A tyrosine at the end of a helix is the landmark of this site on a bacterial addiction module toxin of the HicA family. Beside the helix lie a short loop and strands bearing several arginines. The binder is a 125-residue nanobody with three binding loops, CDR1 to CDR3.

Target: MKARALLARIRTKRQNVRFSDFVALIEALGFTFDRQRGSHRAYRHPCGAVLNIQESGGEAKSYQVVQLLQAVDAYGLTLK

Starting nanobody: EVQLQASGGGFVQPGGSLRLSCAASGYTLSILHVGWFRQAPGKEREFVSAIRGGDSTETYYADSVKGRFTISRDNSKNTVYLQMNSLRAEDTATYYCAPAKRVRGRFSAAGANYWGQGTQVTVSS

Backbone model:
Amino acid sequence: MKARALLARIRTKRQNVRFSDFVALIEALGFTFDRQRGSHRAYRHPCGAVLNIQESGGEAKSYQVVQLLQAVDAYGLTLK
Amino acid sequence: EVQLQASGGGFVQPGGSLRLSCAASGYTLSILHVGWFRQAPGKEREFVSAIRGGDSTETYYADSVKGRFTISRDNSKNTVYLQMNSLRAEDTATYYCAPAKRVRGRFSAAGANYWGQGTQVTVSS
């Protein structure tokens, strides 16, 4: 699913988000990989937002999707 | 949808102390830089203090408050605090908390749509 369509979709449905699509979305919003500790990946945005994400069965966890939306709203993030 | 609410203000004599709280319902503060800002009547809103997001404990202060104010975070309560000691008349202002943005070592509020009503701090004899 393309980043713009996924961003719109997750505002109403946070489940069943492919992890690869989620990573592509957070990168399209300007996050970059910072570090990995075990299965957790930390991504950082120049604005100061931080996301710690972990794949679950090929999908992003719902609470991580919510945290992305919170960062988007707090910082007014837009797709590149 | 982002609502950061400052509370804990009041009237205090010079040299006194207050602790302000910044809370959010349904929002994870630990994913943000959180900043304190203040505005006195007729003046521009100015930066006071910030705490870094993530698992960092890095803190920042305006020169005018260094050594007197301490910012802290309690992630179990999803709350950021500002301990204000040795208060002065010039600290009188409405205090706000907001997501903070850092660019080249300077802090500003991340946008205009998250300011609450703030909390009034009045330092007067």
């Amino acid at each position: 699913m393309k980043a713009r369509a996924l961003l719109a979709r997750i505002r109403t449905k946070r489940q069943n988000v492919r992890f690869s699509d989620f990573v592509a979305l957070i990168e399209a919003l300007g996050f970059t990989f910072d570090r990995q500790r075990g299965s957790h990946r930390a991504y950082r945005h120049p604005c100061g937002a931080v996301l710690n994400i972990q794949e679950s069965g090929g999908e992003a966890k719902s609470y991580q999707v919510v945290q992305l939306l919170q960062a988007v709203d707090a910082y007014g993030l837009t797709l590149k | 949808e982002v609502q950061l609410q400052a509370s804990g203000g009041g009237f205090v004599q010079p040299g006194g102390s207050l602790r302000l709280s910044c809370a959010a319902s349904g929002y994870t503060l630990s994913i943000l830089h959180v900043g304190w800002f203040r505005q006195a009547p007729g003046k521009e809103r100015e930066f006071v203090s910030a705490i870094r997001g993530g698992d960092s404990t890095e803190t920042y202060y305006a020169d005018s408050v260094k050594g007197r104010f301490t910012i802290s975070r309690d992630n179990s309560k999803n709350t950021v605090y500002l301990q204000m000691n040795s208060l002065r008349a010039e600290d009188t202002a409405t205090y706000y908390c907001a997501p903070a943005k850092r660019v080249r070592g300077r802090f500003s509020a991340a946008g205009a749509n998250y300011w609450g009503q703030g909390t009034q701090v009045t330092v007067s004899s």

Every structure and binding verdict here is a prediction from modeling, not a measurement. Numbering is sequential along each chain, rather than by an antibody scheme. Each mutant is built on the working design, the best so far, and compared with it.

## Proline 99

The first mutant changes P to V at position 99, in CDR3. The starting design has no reliable docked arrangement, so the proline has no contacts to assign. Modeling places the mutant above the start. V99 rests against the target's A74 and Y75, probably offering them a nonpolar surface while relaxing proline's backbone constraint. This becomes the working design.

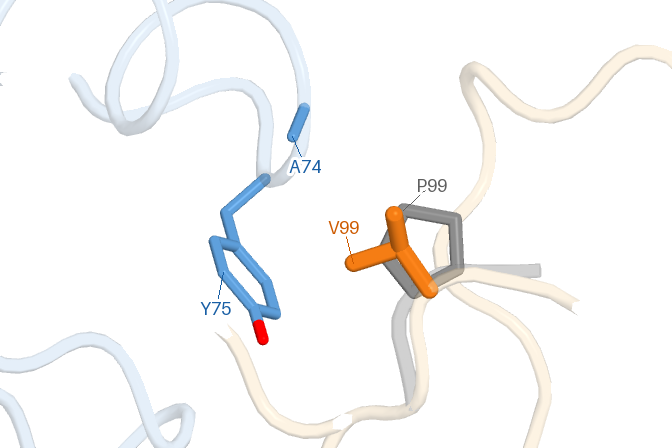
P to V at position 99, with the old side chain gray, the new one orange and target A74 and Y75 blue. The close-ups each come from a single predicted structure, whose polar contacts are dashed; only those that persist from model to model count as bonds in the text.

## Tyrosine 27

Next comes Y to V at position 27, in CDR1, where the ring lies against target Q70. The mutant likely ties on binding. Valine still meets Q70, although binder G26 loses its backbone hydrogen bond to that residue. A smaller nonpolar group seems sufficient at this stage. Y27 stays.

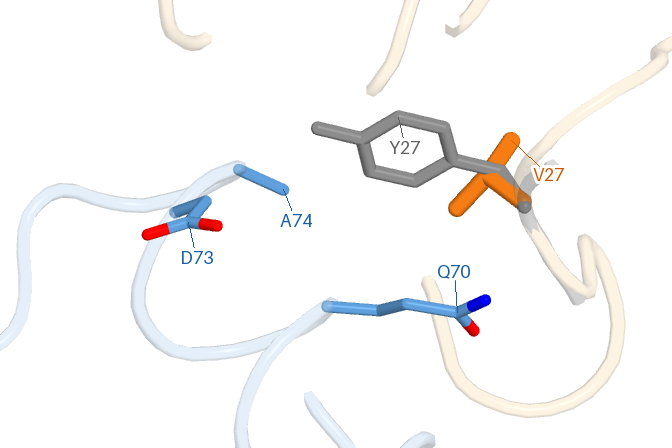
Y to V at position 27, with target Q70, D73 and A74.

## Histidine 33

Binder H33, in CDR1, touches target G48 and hydrogen-bonds through its backbone to Y75. Changing H to N at position 33 appears in the model to enhance binding. Asparagine makes the same contacts, so they do not explain the gain, though a smaller polar group may fit this loop more easily. N33 is carried forward.

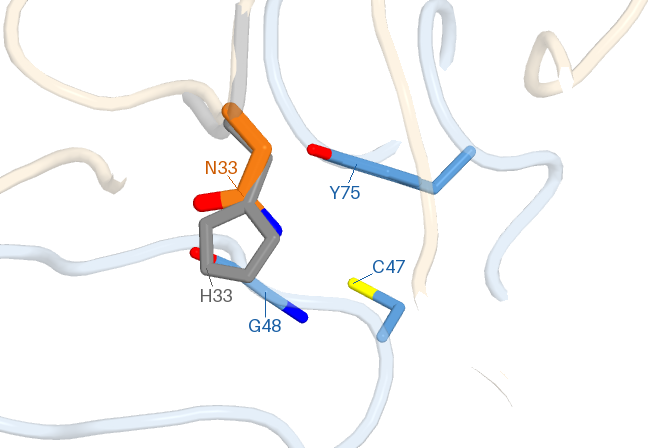
H to N at position 33, with target C47, G48 and Y75.

## Isoleucine 31

In CDR1, I31 touches target Q67 and shares a backbone-to-backbone hydrogen bond with V50. With I to V at position 31, the predicted complex is weaker. Valine keeps Q67 but loses the V50 bond. Binder N33, K101 and R102 gain contacts at target C47 and G48, while T28 loses its bond to Q70 and L32 leaves Y75. The shorter side chain may let the binder shift away from the helix. I31 stays.

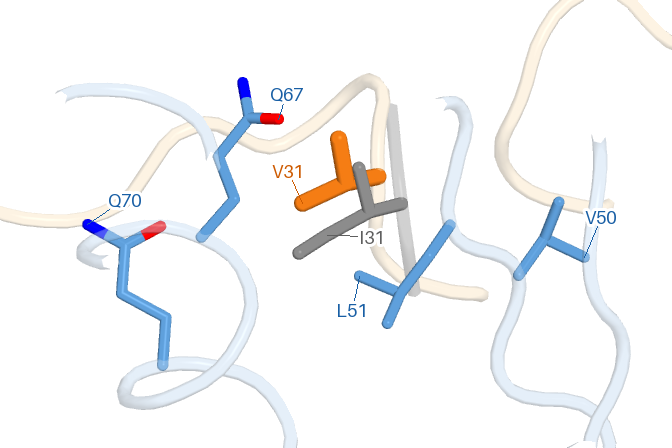
I to V at position 31, with target V50, L51, Q67 and Q70.

## Alanine 110

Binder A110, in CDR3, sits against target Y75. Changing A to G at position 110 is predicted to loosen binding. Glycine only grazes A74, and binder E1 now lies near target D73, a like charge. Lost packing, added flexibility and repulsion could each contribute. A110 is retained.

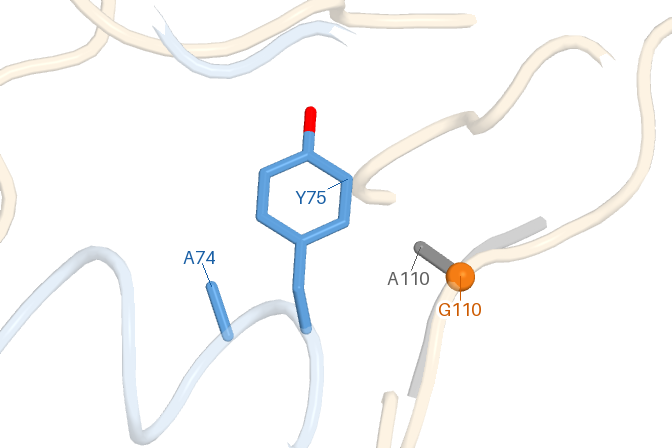
A to G at position 110, with target A74 and Y75.

## Leucine 32

This mutant changes L to V at position 32, a CDR1 residue touching target A74 and Y75. Modeling ranks it above the working design. V32 contacts only Y75, but binder A112 now reaches A74, and Y27 hydrogen-bonds to the backbone of Q70 as T28 loses its bond to that residue. Less bulk may let the neighbors settle closer to the helix. V32 is adopted.

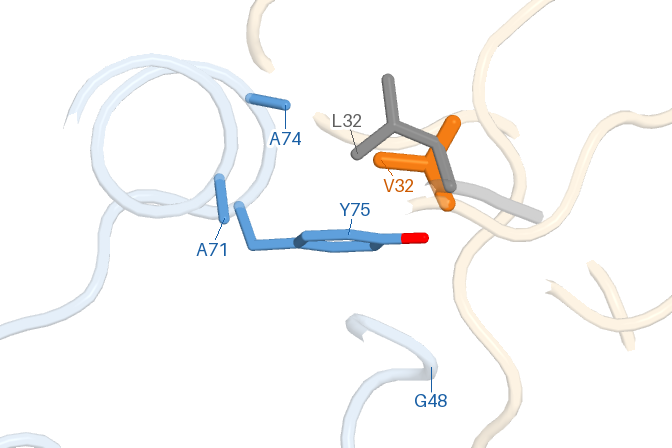
L to V at position 32, with target G48, A71, A74 and Y75.

## Glycine 53

In CDR2, G53 just brushes target R44, G48 and V50. Against the working design, G to K at position 53 likely loses by a wide margin. The model no longer finds a dependable way to dock the binder. A long, charged side chain may simply have no room here. G53 stays.

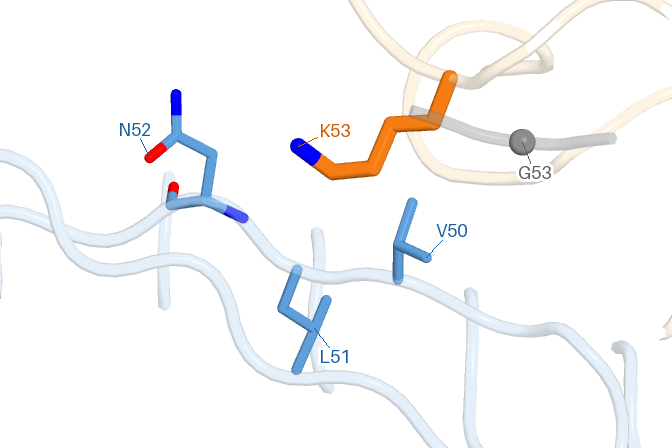
G to K at position 53, with target V50, L51 and N52.

## Glycine 26

Binder G26, in CDR1, hydrogen-bonds through its backbone to target Q70. Changing G to S at position 26 appears to leave modeled binding unaffected. Serine keeps the bond, which needs no particular side chain. The working design keeps G26.

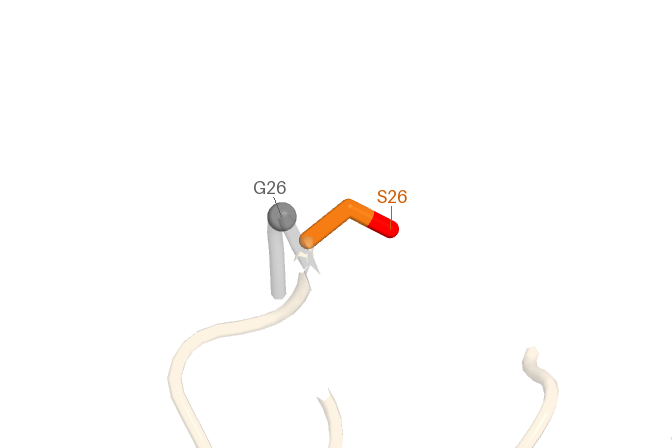
G to S at position 26, with no target residue near enough to draw.

## Position 53 again

With G to L at position 53, replacing the glycine that skims target R44, G48 and V50, the predicted complex is far weaker. Leucine makes only a glancing contact with V50. Since charged and nonpolar replacements both fare badly, the likely problem is bulk, or a backbone shape that favors glycine. G53 remains.

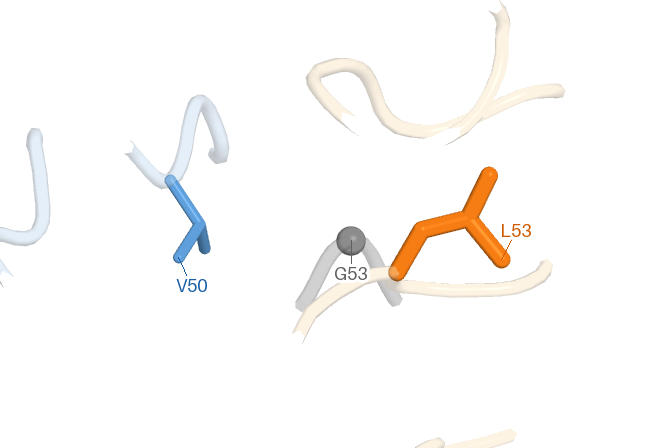
G to L at position 53, with target V50.

## Position 26 again

Changing G to R at position 26, where the backbone bonds to target Q70, is expected to preserve binding. The bond survives, and arginine adds no contact, suggesting that its side chain points into solvent. G26 stays.

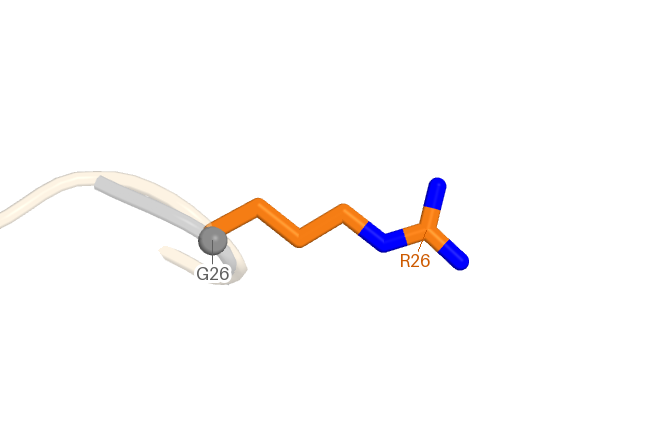
G to R at position 26, with no target residue near enough to draw.

## Alanine 100

In CDR3, A100 makes a backbone hydrogen bond to target Y75. Modeling puts A to V at position 100 ahead of the working design. That bond persists, and the differences lie elsewhere. Binder T28 regains its bond to Q70, K101 meets C47 and N113 bonds to the backbone of A74, while A110 and A112 lose their contacts with Y75 and A74, respectively. The branched side chain may act indirectly by reshaping the loop. V100 is carried forward.

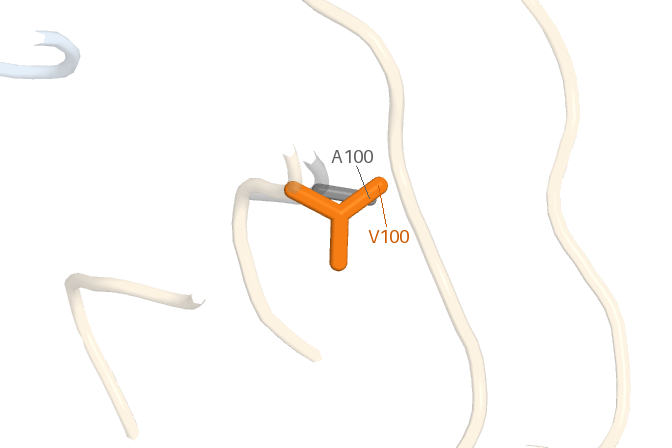
A to V at position 100, with no target residue near enough to draw.

## Position 31 again

Binder I31 now touches target Q67, Q70 and A71, alongside its backbone bond with V50. In this setting, I to V at position 31 likely ties on binding. Valine loses Q70, and binder Y114 loses a hydrogen bond to the backbone of A74, but this time the V50 bond holds. That may be why the same change is now tolerated. I31 is retained.

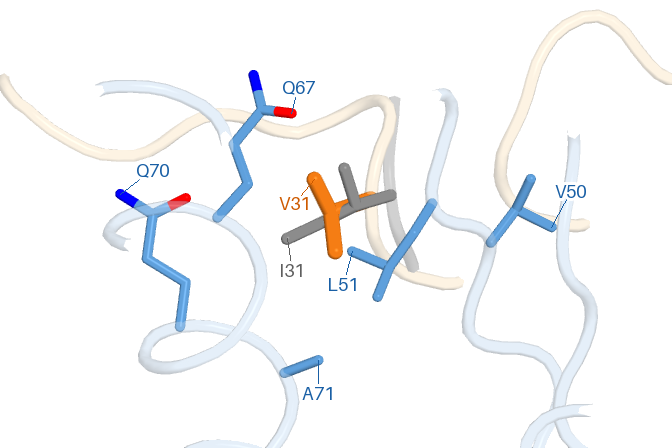
I to V at position 31, with target V50, L51, Q67, Q70 and A71.

## Position 27 again

Binder Y27 now both lies against target Q70 and hydrogen-bonds to its backbone. Changing Y to N at position 27 appears to impair modeled binding severely. No trustworthy docked arrangement remains. Asparagine probably lacks the nonpolar surface that tyrosine and valine both supply. Y27 stays.

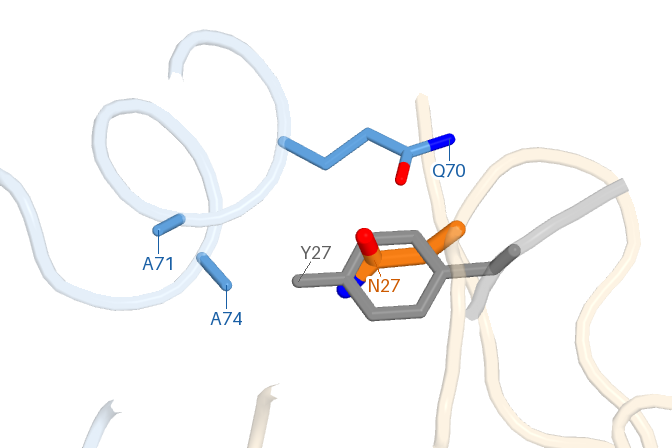
Y to N at position 27, with target Q70, A71 and A74.

## Another change at 27

With Y to R at position 27, replacing the same ring and hydrogen bond at target Q70, the computed complex is much weaker. Arginine touches Q70 but lacks the bond. Valine managed without that bond in an earlier design, so a preference for uncharged, largely nonpolar side chains may better explain all three mutants. Y27 remains.

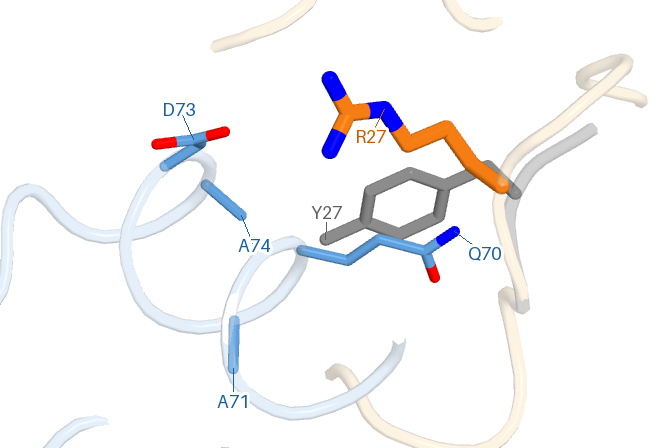
Y to R at position 27, with target Q70, A71, D73 and A74.

## Aspartate 55

In CDR2, D55 forms a salt bridge with target R37. Changing D to E at position 55 is predicted to preserve binding. The longer glutamate loses the bridge and only brushes R35, suggesting that this ion pair contributes little. D55 is kept.

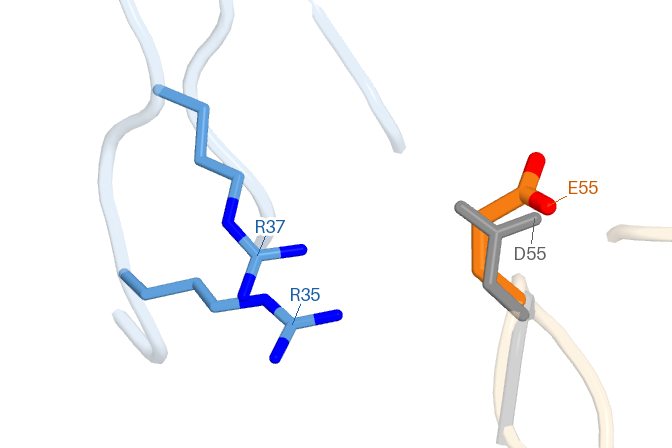
D to E at position 55, with target R35 and R37.

## Serine at 26 revisited

The change G to S at position 26 returns on the updated working design, where glycine still bonds through its backbone to target Q70. Modeling places it level again. The bond is intact, consistent with a side chain that hardly matters. G26 stays.

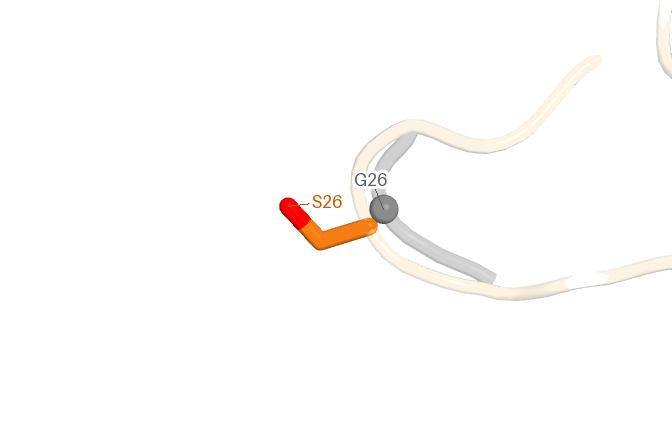
G to S at position 26, with no target residue near enough to draw.

## What the target wants

The best design overall combines V32, N33, V99 and V100. It is predicted to bind far better than the start, with moderate confidence in the modeled interface.

Final nanobody: EVQLQASGGGFVQPGGSLRLSCAASGYTLSIVNVGWFRQAPGKEREFVSAIRGGDSTETYYADSVKGRFTISRDNSKNTVYLQMNSLRAEDTATYYCAVVKRVRGRFSAAGANYWGQGTQVTVSS

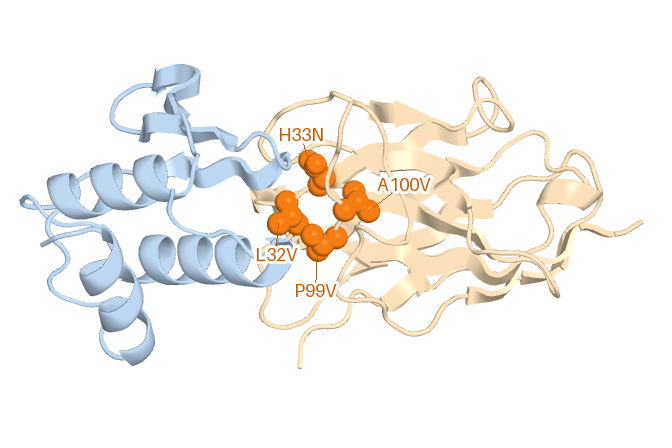
The final complex, with the target pale blue, the binder pale orange and side chains that differ from the start as orange spheres.

The predictions favor a binder whose CDR1 and CDR3 surround target Y75 and the helix leading to it. Compact nonpolar valines at binder positions 32 and 99 lie against Y75, the backbones of 33 and 100 hydrogen-bond to it, and N113 and Y114 bond to the backbone of A74. Valine is preferred to alanine at 100, and the small polar asparagine to histidine at 33, where it joins K101 and R102 at target C47.

Around target Q67 and Q70, the models favor tyrosine at binder position 27, though valine sufficed early, with T28 adding hydrogen bonds. Isoleucine is the safer choice at 31, whose backbone pairs with target V50. Position 26 accepts serine or arginine, and 55 accepts either acid.

The changes predicted to cost most are asparagine or arginine at 27 and bulky replacements for glycine 53. Glycine at 110 is also disfavored in the one setting tested.